The site on this bacterial spermine/spermidine acetyltransferase posed a mixed chemical problem: a binder had to meet a glycine-rich loop alongside helices where hydrophobic side chains lay among charged ones. The binder was a 116-residue nanobody, numbered here sequentially along its chain rather than by an antibody convention.

Target sequence: MQISVGTPEFVRYRAAQLYDVAFGSKLALAVPDEKQRIDMLAKGFVLEHSIAAITNGELVGLAGFPTPDGSLTSGIGYRSLLSDFGFLGGNRAALVFSVYDRESRKGELLMDGIVVDASCRGQGIGTQLFSSLIKLAIERGYSTIRLDVIDTNPAARRLYERLGFVATKTERFEFLRWLLGFGASTTMIYSLQSSDP

Starting nanobody: QVQLQESGGGLVQAGGSLRLSCAASGNISSNDYMGWYRQAPGKEREFVAGIIDDITMYADSVKGRFTISRDNAKNTVYLQMNSLKPEDTAVYYCAAIDLDDYLEYWGQGTQVTVSS

Co-folded model of the target and the binder:
């Protein structure tokens, strides 16, 4: 198994499929059709904002990391959404994507989460993706790693608390639940500046 | 399944040192996340220290006093606790985390008591 900072181009479509398995339910209101959604993701991925795990030429794991320069999904443009889905559908999709377009703070590496191919689980792939993200953050001089957990995924929140992430803020938007499929998001922070001998 | 066995707990005077060990067996990668957690009476279980590959992580309350390390040959992680304080008194648990399936495995815990 090899870890690649920046997902190789030859697995672009497979990365979109894998991403949609983990995050497609968040986007389903914007783009309900699975094939259209995966095609949009594959077209719009900026692969340099991801870490890939590859075994025998096949993608087995993926993690996204937005930076101030862009995110894994930042290639999905507003005009493309209007062209592909019309005025109403395009604007609905744009609103949904704007909720996920989180601004990075100075010194903060944002993490979009980790997805591992279901057939390959139990082999430490997620652990290696996470350790590679930490190493990347240290190498690039970040002081924190940040992730956001939606209220419909309490298991992920508990796990990240176990890994040393601290919940700092919960933003609530219950009036948007009908559009987004969730009503709150909790910001979790892990500090990298604790040096210890 | 993964099995974790802690050892090394006990009673120690404030300012003293103690070394905890956690031996892992079962289907776990030697690079998988392992960590130490503690639960004081009447409090929630809290993160103390973790290690993933060669990367160490520490709670702010123990930075500079505690050191986590791993011996891959023995599949064992250690927590060296120096400059112990009465507020470090807790049951210390070892955990391993499988990020592929979002599973966590726990040891039975070992009591650490720091007398003033």
């Amino acid at each position: 198994m090899q870890i690649s900072v920046g997902t190789p181009e030859f697995v672009r479509y497979r990365a979109a499929q894998l991403y949609d398995v983990a995050f497609g339910s968040k986007l389903a209101l914007a783009v309900p059709d699975e094939k259209q959604r995966i095609d949009m993701l594959a077209k719009g991925f900026v692969l340099e904002h991801s870490i890939a795990a590859i075994t025998n030429g096949e993608l087995v794991g993926l993690a996204g990391f937005p930076t101030p320069d862009g995110s894994l999904t930042s290639g999905i443009g507003y005009r493309s959404l209007l062209s592909d889905f019309g005025f109403l559908g395009g604007n609905r999709a744009a609103l949904v994507f704007s909720v996920y377009d989180r601004e990075s703070r100075k010194g903060e590496l944002l993490m979009d989460g980790i997805v591992v191919d279901a057939s390959c689980r139990g082999q430490g792939i997620g652990t290696q993706l996470f350790s590679s993200l930490i190493k990347l953050a240290i190498e690039r001089g970040y002081s924190t790693i940040r992730l956001d957990v939606i209220d419909t995924n309490p298991a992920a929140r508990r796990l990240y608390e176990r890994l040393g992430f601290v919940a700092t803020k919960t933003e609530r938007f219950e009036f948007l639940r009908w559009l987004l499929g969730f009503g709150a998001s909790t910001t979790m922070i892990y500090s990298l500046q604790s040096s210890d001998p | 399944q993964v099995q974790l066995q802690e050892s090394g707990g006990g009673l120690v005077q404030a300012g003293g040192s103690l070394r905890l060990s956690c031996a892992a067996s079962g289907n776990i990668s030697s690079n998988d996340y392992m960590g130490w957690y503690r639960q004081a009476p009447g409090k929630e279980r809290e993160f103390v220290a973790g290690i993933i590959d060669d990367i160490t992580m520490y709670a702010d309350s123990v930075k500079g006093r505690f050191t986590i390390s791993r011996d891959n040959a023995k599949n064992t992680v250690y927590l060296q606790m120096n400059s112990l304080k009465p507020e470090d008194t807790a049951v210390y648990y070892c955990a391993a985390i499988d990020l592929d399936d979002y599973l966590e495995y726990w040891g039975q815990g070992t009591q650490v008591t720091v007398s003033s």

Every structure and every effect on binding was computed by a predictive model, and none was measured. Each round was compared with the baseline, meaning the best design up to that point.

The first round introduced Asp53 to Glu in CDR2, and what came out was no shift in predicted binding. Asp had formed a salt bridge with the target's Lys135. Glu kept it and added packing and a hydrogen bond to target Ser131, while binder Asp32 gained a hydrogen bond to target Thr127. The extra contacts brought no evident benefit, and Asp53 stayed.

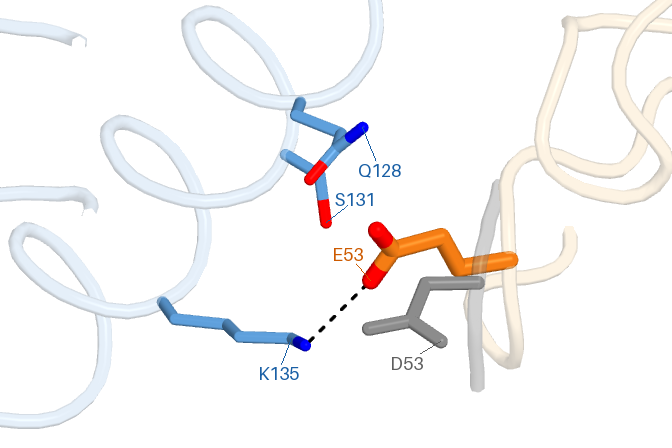
Asp53 to Glu, with the old side chain in gray, the new one in orange, and target Gln128, Ser131 and Lys135 in blue. Only one of the repeated predictions is pictured each time, with dashes for its possible hydrogen bonds; only those that persist from model to model count as bonds in the text.

Relative to the baseline, Asp100 to Val in CDR3 made the modelled interaction weaker. Asp had hydrogen-bonded to the target backbone from Gly122 through Gly126, where the loop entered a helix. Val still rested against target Val116 and Arg121 but lost those bonds, and its neighbours in CDR3 also shed contacts. Backbone amides at the start of a helix commonly cradle an anion, which probably explained the cost of a hydrocarbon. Asp100 was kept.

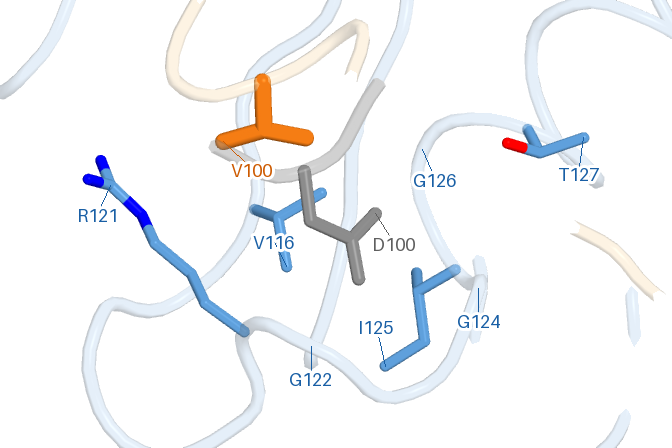
Asp100 to Val, beside target Val116, Arg121, Gly122 and Gly124 through Thr127.

Carrying Asp32 to Asn in CDR1, the nanobody was predicted to bind more strongly than the baseline. Both side chains only grazed target Gly124 and Thr127, although binder Asn31 gained a contact with target Gln128. Removing a charge that had no salt-bridge partner may have helped, but the contacts did not settle the cause. Asn32 entered the baseline.

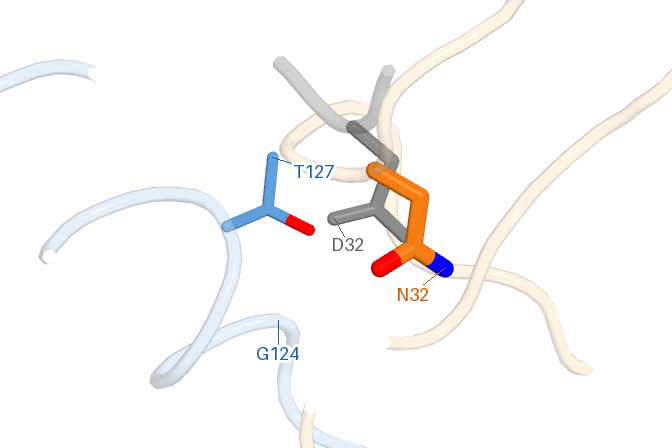
Asp32 to Asn, near target Gly124 and Thr127.

As for the Tyr102 to Arg variant, altered in CDR3, it bound about the same in the model. Tyr had hydrogen-bonded to the backbone of target Ile114 and lain against Ala156, Leu159 and Tyr160, of which Arg kept only Leu159. Salt bridges from binder Asp101 and Glu104 to target Arg121 and Arg158, respectively, also disappeared. These contacts apparently mattered little on balance, and the baseline stood.

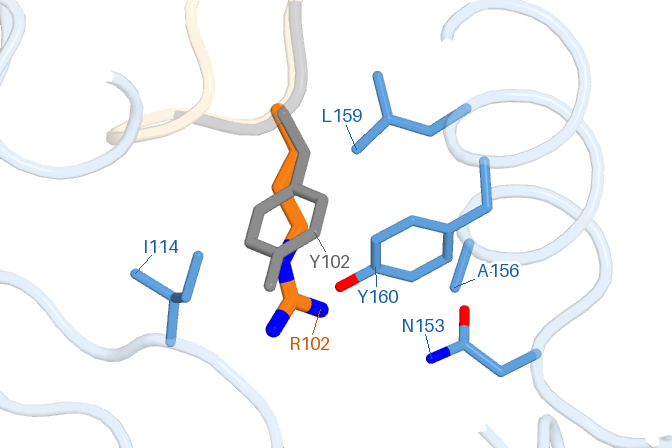
Tyr102 to Arg, with target Ile114, Ala156, Leu159 and Tyr160.

Tested together, Ile55 to Phe in CDR2 and Tyr102 to Gly in CDR3 came out ahead of the baseline in the prediction. Ile55 had touched target Ser131, Ile134 and Lys135, whereas Phe reached a more hydrophobic set: Ile134, Ile138, Tyr190 and Leu192. Gly102 merely brushed target Leu159. Binder Tyr33 gained a hydrogen bond to the backbone of target Leu163, while binder Ile97 lost touch with that leucine and binder Asp101 lost its salt bridge. The new ring plausibly suited its patch, but neither replacement was tried alone, so neither could take the credit. Both were carried forward.

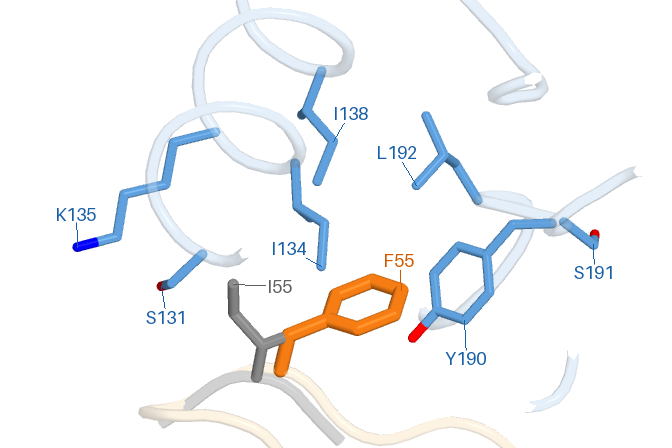
Ile55 to Phe, among target Ser131, Ile134, Lys135, Ile138, Tyr190 and Leu192.

Introducing Ile97 to Phe in CDR3 gave a large decline in predicted binding. Ile had leaned on target Arg162, and Phe touched Leu159 and Leu163 as well. However, binder Tyr33 lost its hydrogen bond to the backbone of target Leu163, and binder Leu99 lost its packing against the same residue. The ring seemed to crowd its neighbours out of position, and Ile97 remained.

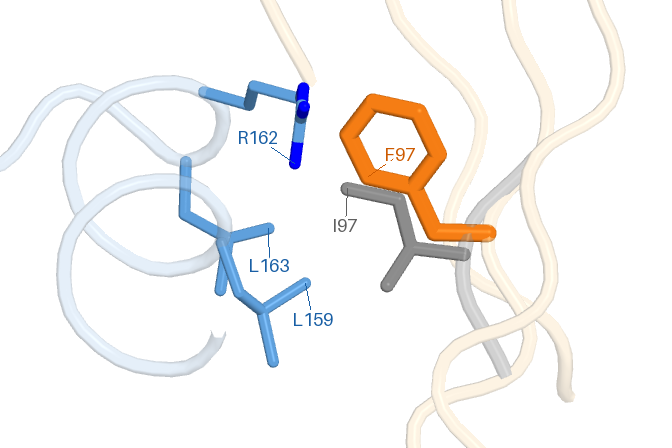
Ile97 to Phe, against target Leu159, Arg162 and Leu163.

Compared with the baseline, Met57 to Asn in CDR2 made the computed interaction stronger. Both residues lay against target Tyr190, and the only new contact was binder Ile97 returning to target Leu163. A shorter, polar side chain may have fitted better beside the target backbone, though the contacts offered little explanation. The baseline took on Asn57.

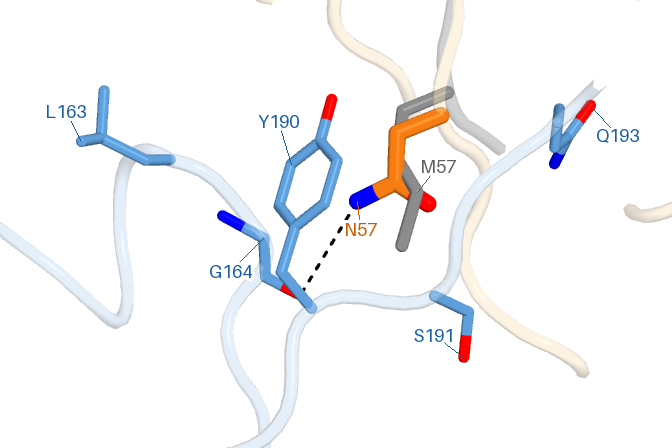
Met57 to Asn, with target Leu163, Gly164, Tyr190, Ser191 and Gln193.

With Tyr33 to Phe in CDR1, the nanobody was expected to bind no differently from the baseline. The ring stayed on target Leu163 but, lacking a hydroxyl, gave up the hydrogen bond to its backbone. The salt bridge between binder Glu104 and target Arg162 went too. Neither polar contact appeared essential, and the replacement was set aside.

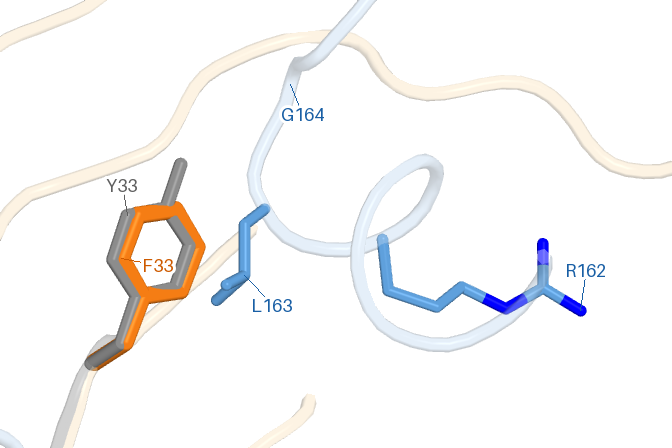
Tyr33 to Phe, beside target Arg162, Leu163 and Gly164.

The Tyr58 to Trp variant, changed in CDR2, was modelled as binding about as well as the baseline. Tyr had scarcely reached target Gln193, whereas Trp settled against it, with a backbone hydrogen bond as well. Binder Asn57 also gained a hydrogen bond to the backbone of target Leu163. The glutamine, in a loop near the end of the chain, was perhaps too mobile to reward closer contact. Tyr58 was retained.

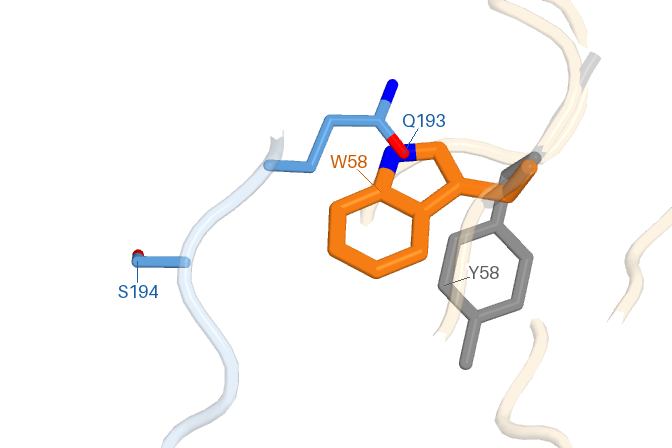
Tyr58 to Trp, near target Gln193 and Ser194.

When Ile97 to Val was tried in CDR3, its predicted binding came out level with the baseline. Ile had contacted target Arg162 and Leu163. Val kept only the leucine, while binder Glu104 gained packing against the arginine. Set beside the Phe result, this suggested a space that tolerated trimming much better than added bulk. The baseline kept Ile97.

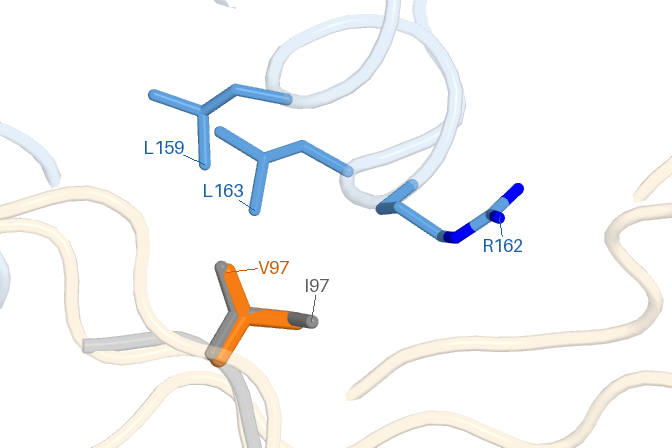
Ile97 to Val, with target Leu159, Arg162 and Leu163.

Introducing Phe55 to Ser in CDR2 along with Asp100 to Glu in CDR3 brought a decline in modelled binding. In this baseline Phe had covered target Ile134, Lys135 and Ile138, but Ser only skimmed Ile134. Glu preserved the hydrogen bonds to the target backbone except that to Gln123, and binder Asp53 regained its salt bridge to target Lys135. Lost hydrophobic cover, an overlong acid, or both could have been responsible. Neither replacement was kept.

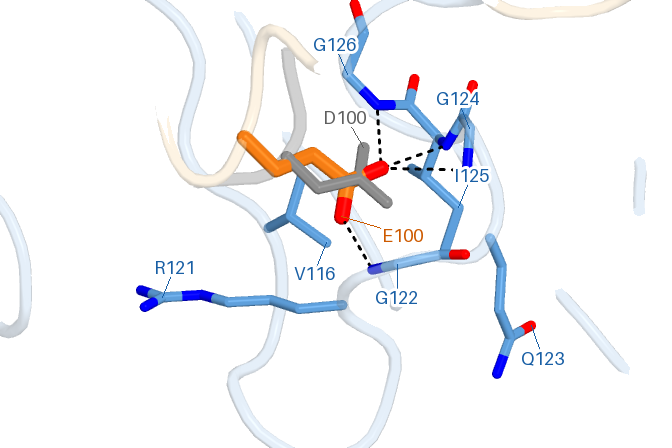
Asp100 to Glu, beside target Val116 and Arg121 through Gly126.

Relative to the baseline, Asp54 to Ser in CDR2 made the predicted interaction neither stronger nor weaker. Asp had made glancing contact with target Ser195, and Ser had no lasting partner. The position seemed peripheral and was left as it was.

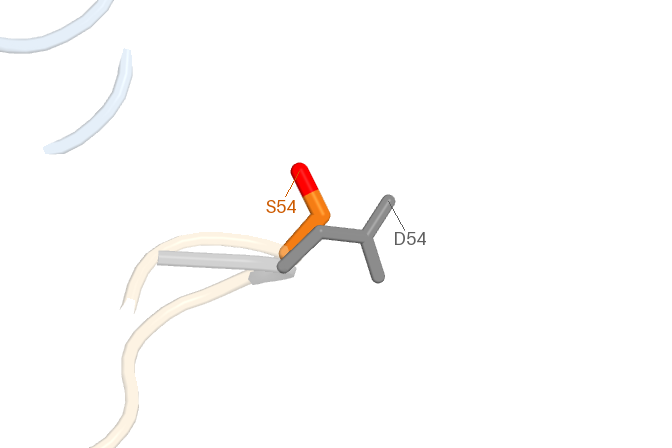
Asp54 to Ser, with no target residue close enough to be drawn.

Carrying Asp98 to Ser in CDR3, the design was computed to be no different a binder from the baseline. A faint contact with target Gly122 gave way to a faint one with Leu159, and binder Asp100 picked up packing against target Gly124. This acid appeared to contribute little directly, and the baseline was unchanged.

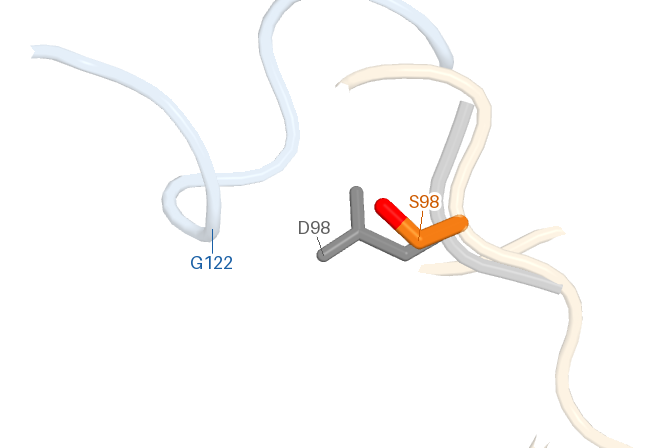
Asp98 to Ser, near target Gly122.

For the Tyr33 to Val variant in CDR1, the prediction was about the same binding as the baseline. Val lost the hydrogen bond to the backbone of target Leu163 but still nestled against that residue, as binder Phe47 now did too. Together with the Phe33 result, this implied that hydrophobic contact sufficed without hydroxyl or ring. Tyr33 stayed.

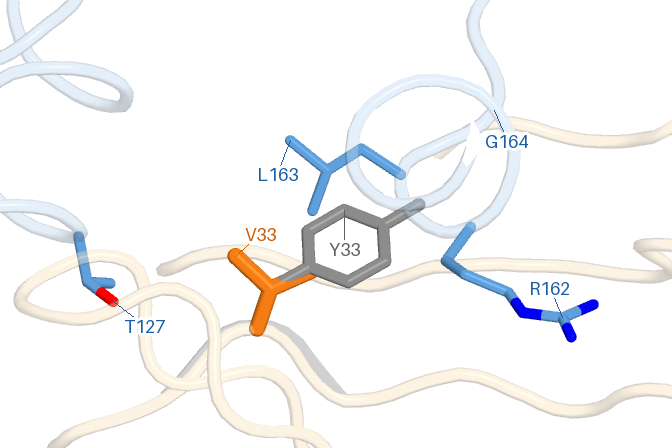
Tyr33 to Val, with target Thr127, Arg162, Leu163 and Gly164.

Put to the test, Ile52 to Val in CDR2 came out level with the baseline in the model. Ile had spanned target Thr127, Phe130 and Ser131, while Val held only Phe130, and binder Asp53 lost its hydrogen bond to target Ser131. Binder Tyr33 and Phe55 gained contacts with target Phe130 and Ser131, respectively, possibly compensating. Ile52 was kept.

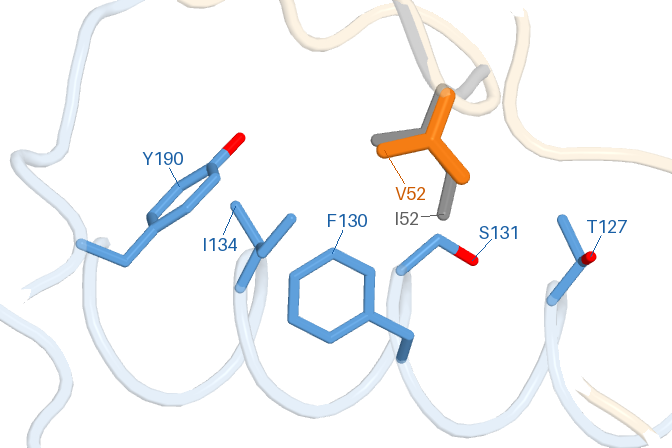
Ile52 to Val, among target Thr127, Phe130, Ser131, Ile134 and Tyr190.

The best design overall emerged from the seventh round and carried Asp32 to Asn, Ile55 to Phe, Met57 to Asn and Tyr102 to Gly. It was predicted to bind far better than the starting nanobody, and its interface was modelled with confidence.

Final sequence: QVQLQESGGGLVQAGGSLRLSCAASGNISSNNYMGWYRQAPGKEREFVAGIIDDFTNYADSVKGRFTISRDNAKNTVYLQMNSLKPEDTAVYYCAAIDLDDGLEYWGQGTQVTVSS

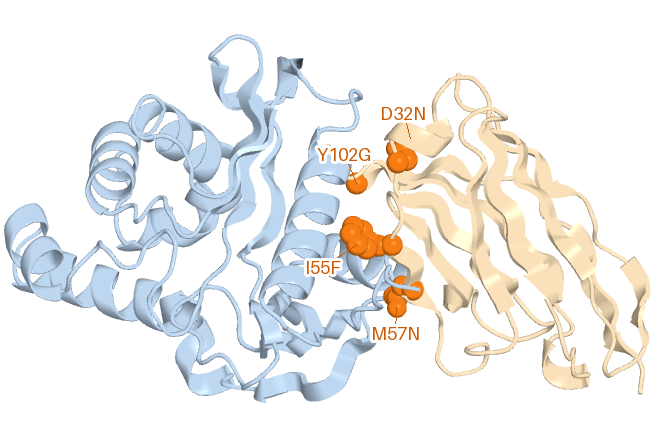
The final complex, with the target in pale blue, the binder in pale orange, and side chains that differ from the start as orange spheres.

The predictions favored a binder with Asp100 facing the target backbone from Gly122 to Gly126, and with hydrophobic side chains along the target's helices: Ile52 and Leu99 around target Phe130, Phe55 over target Ile134 and Ile138, and Tyr33 and Ile97 on target Leu163. Val served about equally at binder position 33, 52 or 97 when tried singly, as did Phe at 33. Asn was preferred over Asp at 32 and over Met at 57, while the gain from Phe55 and Gly102 was seen only as a pair. Binder Tyr37, Glu104 and Trp106 surrounded target Arg162 but, like Leu99, were never varied. Extra contacts at binder positions 53 and 58 earned nothing evident. The changes the predictions warned against were Val at 100, Ser55 combined with Glu100, and above all a bulky ring at 97.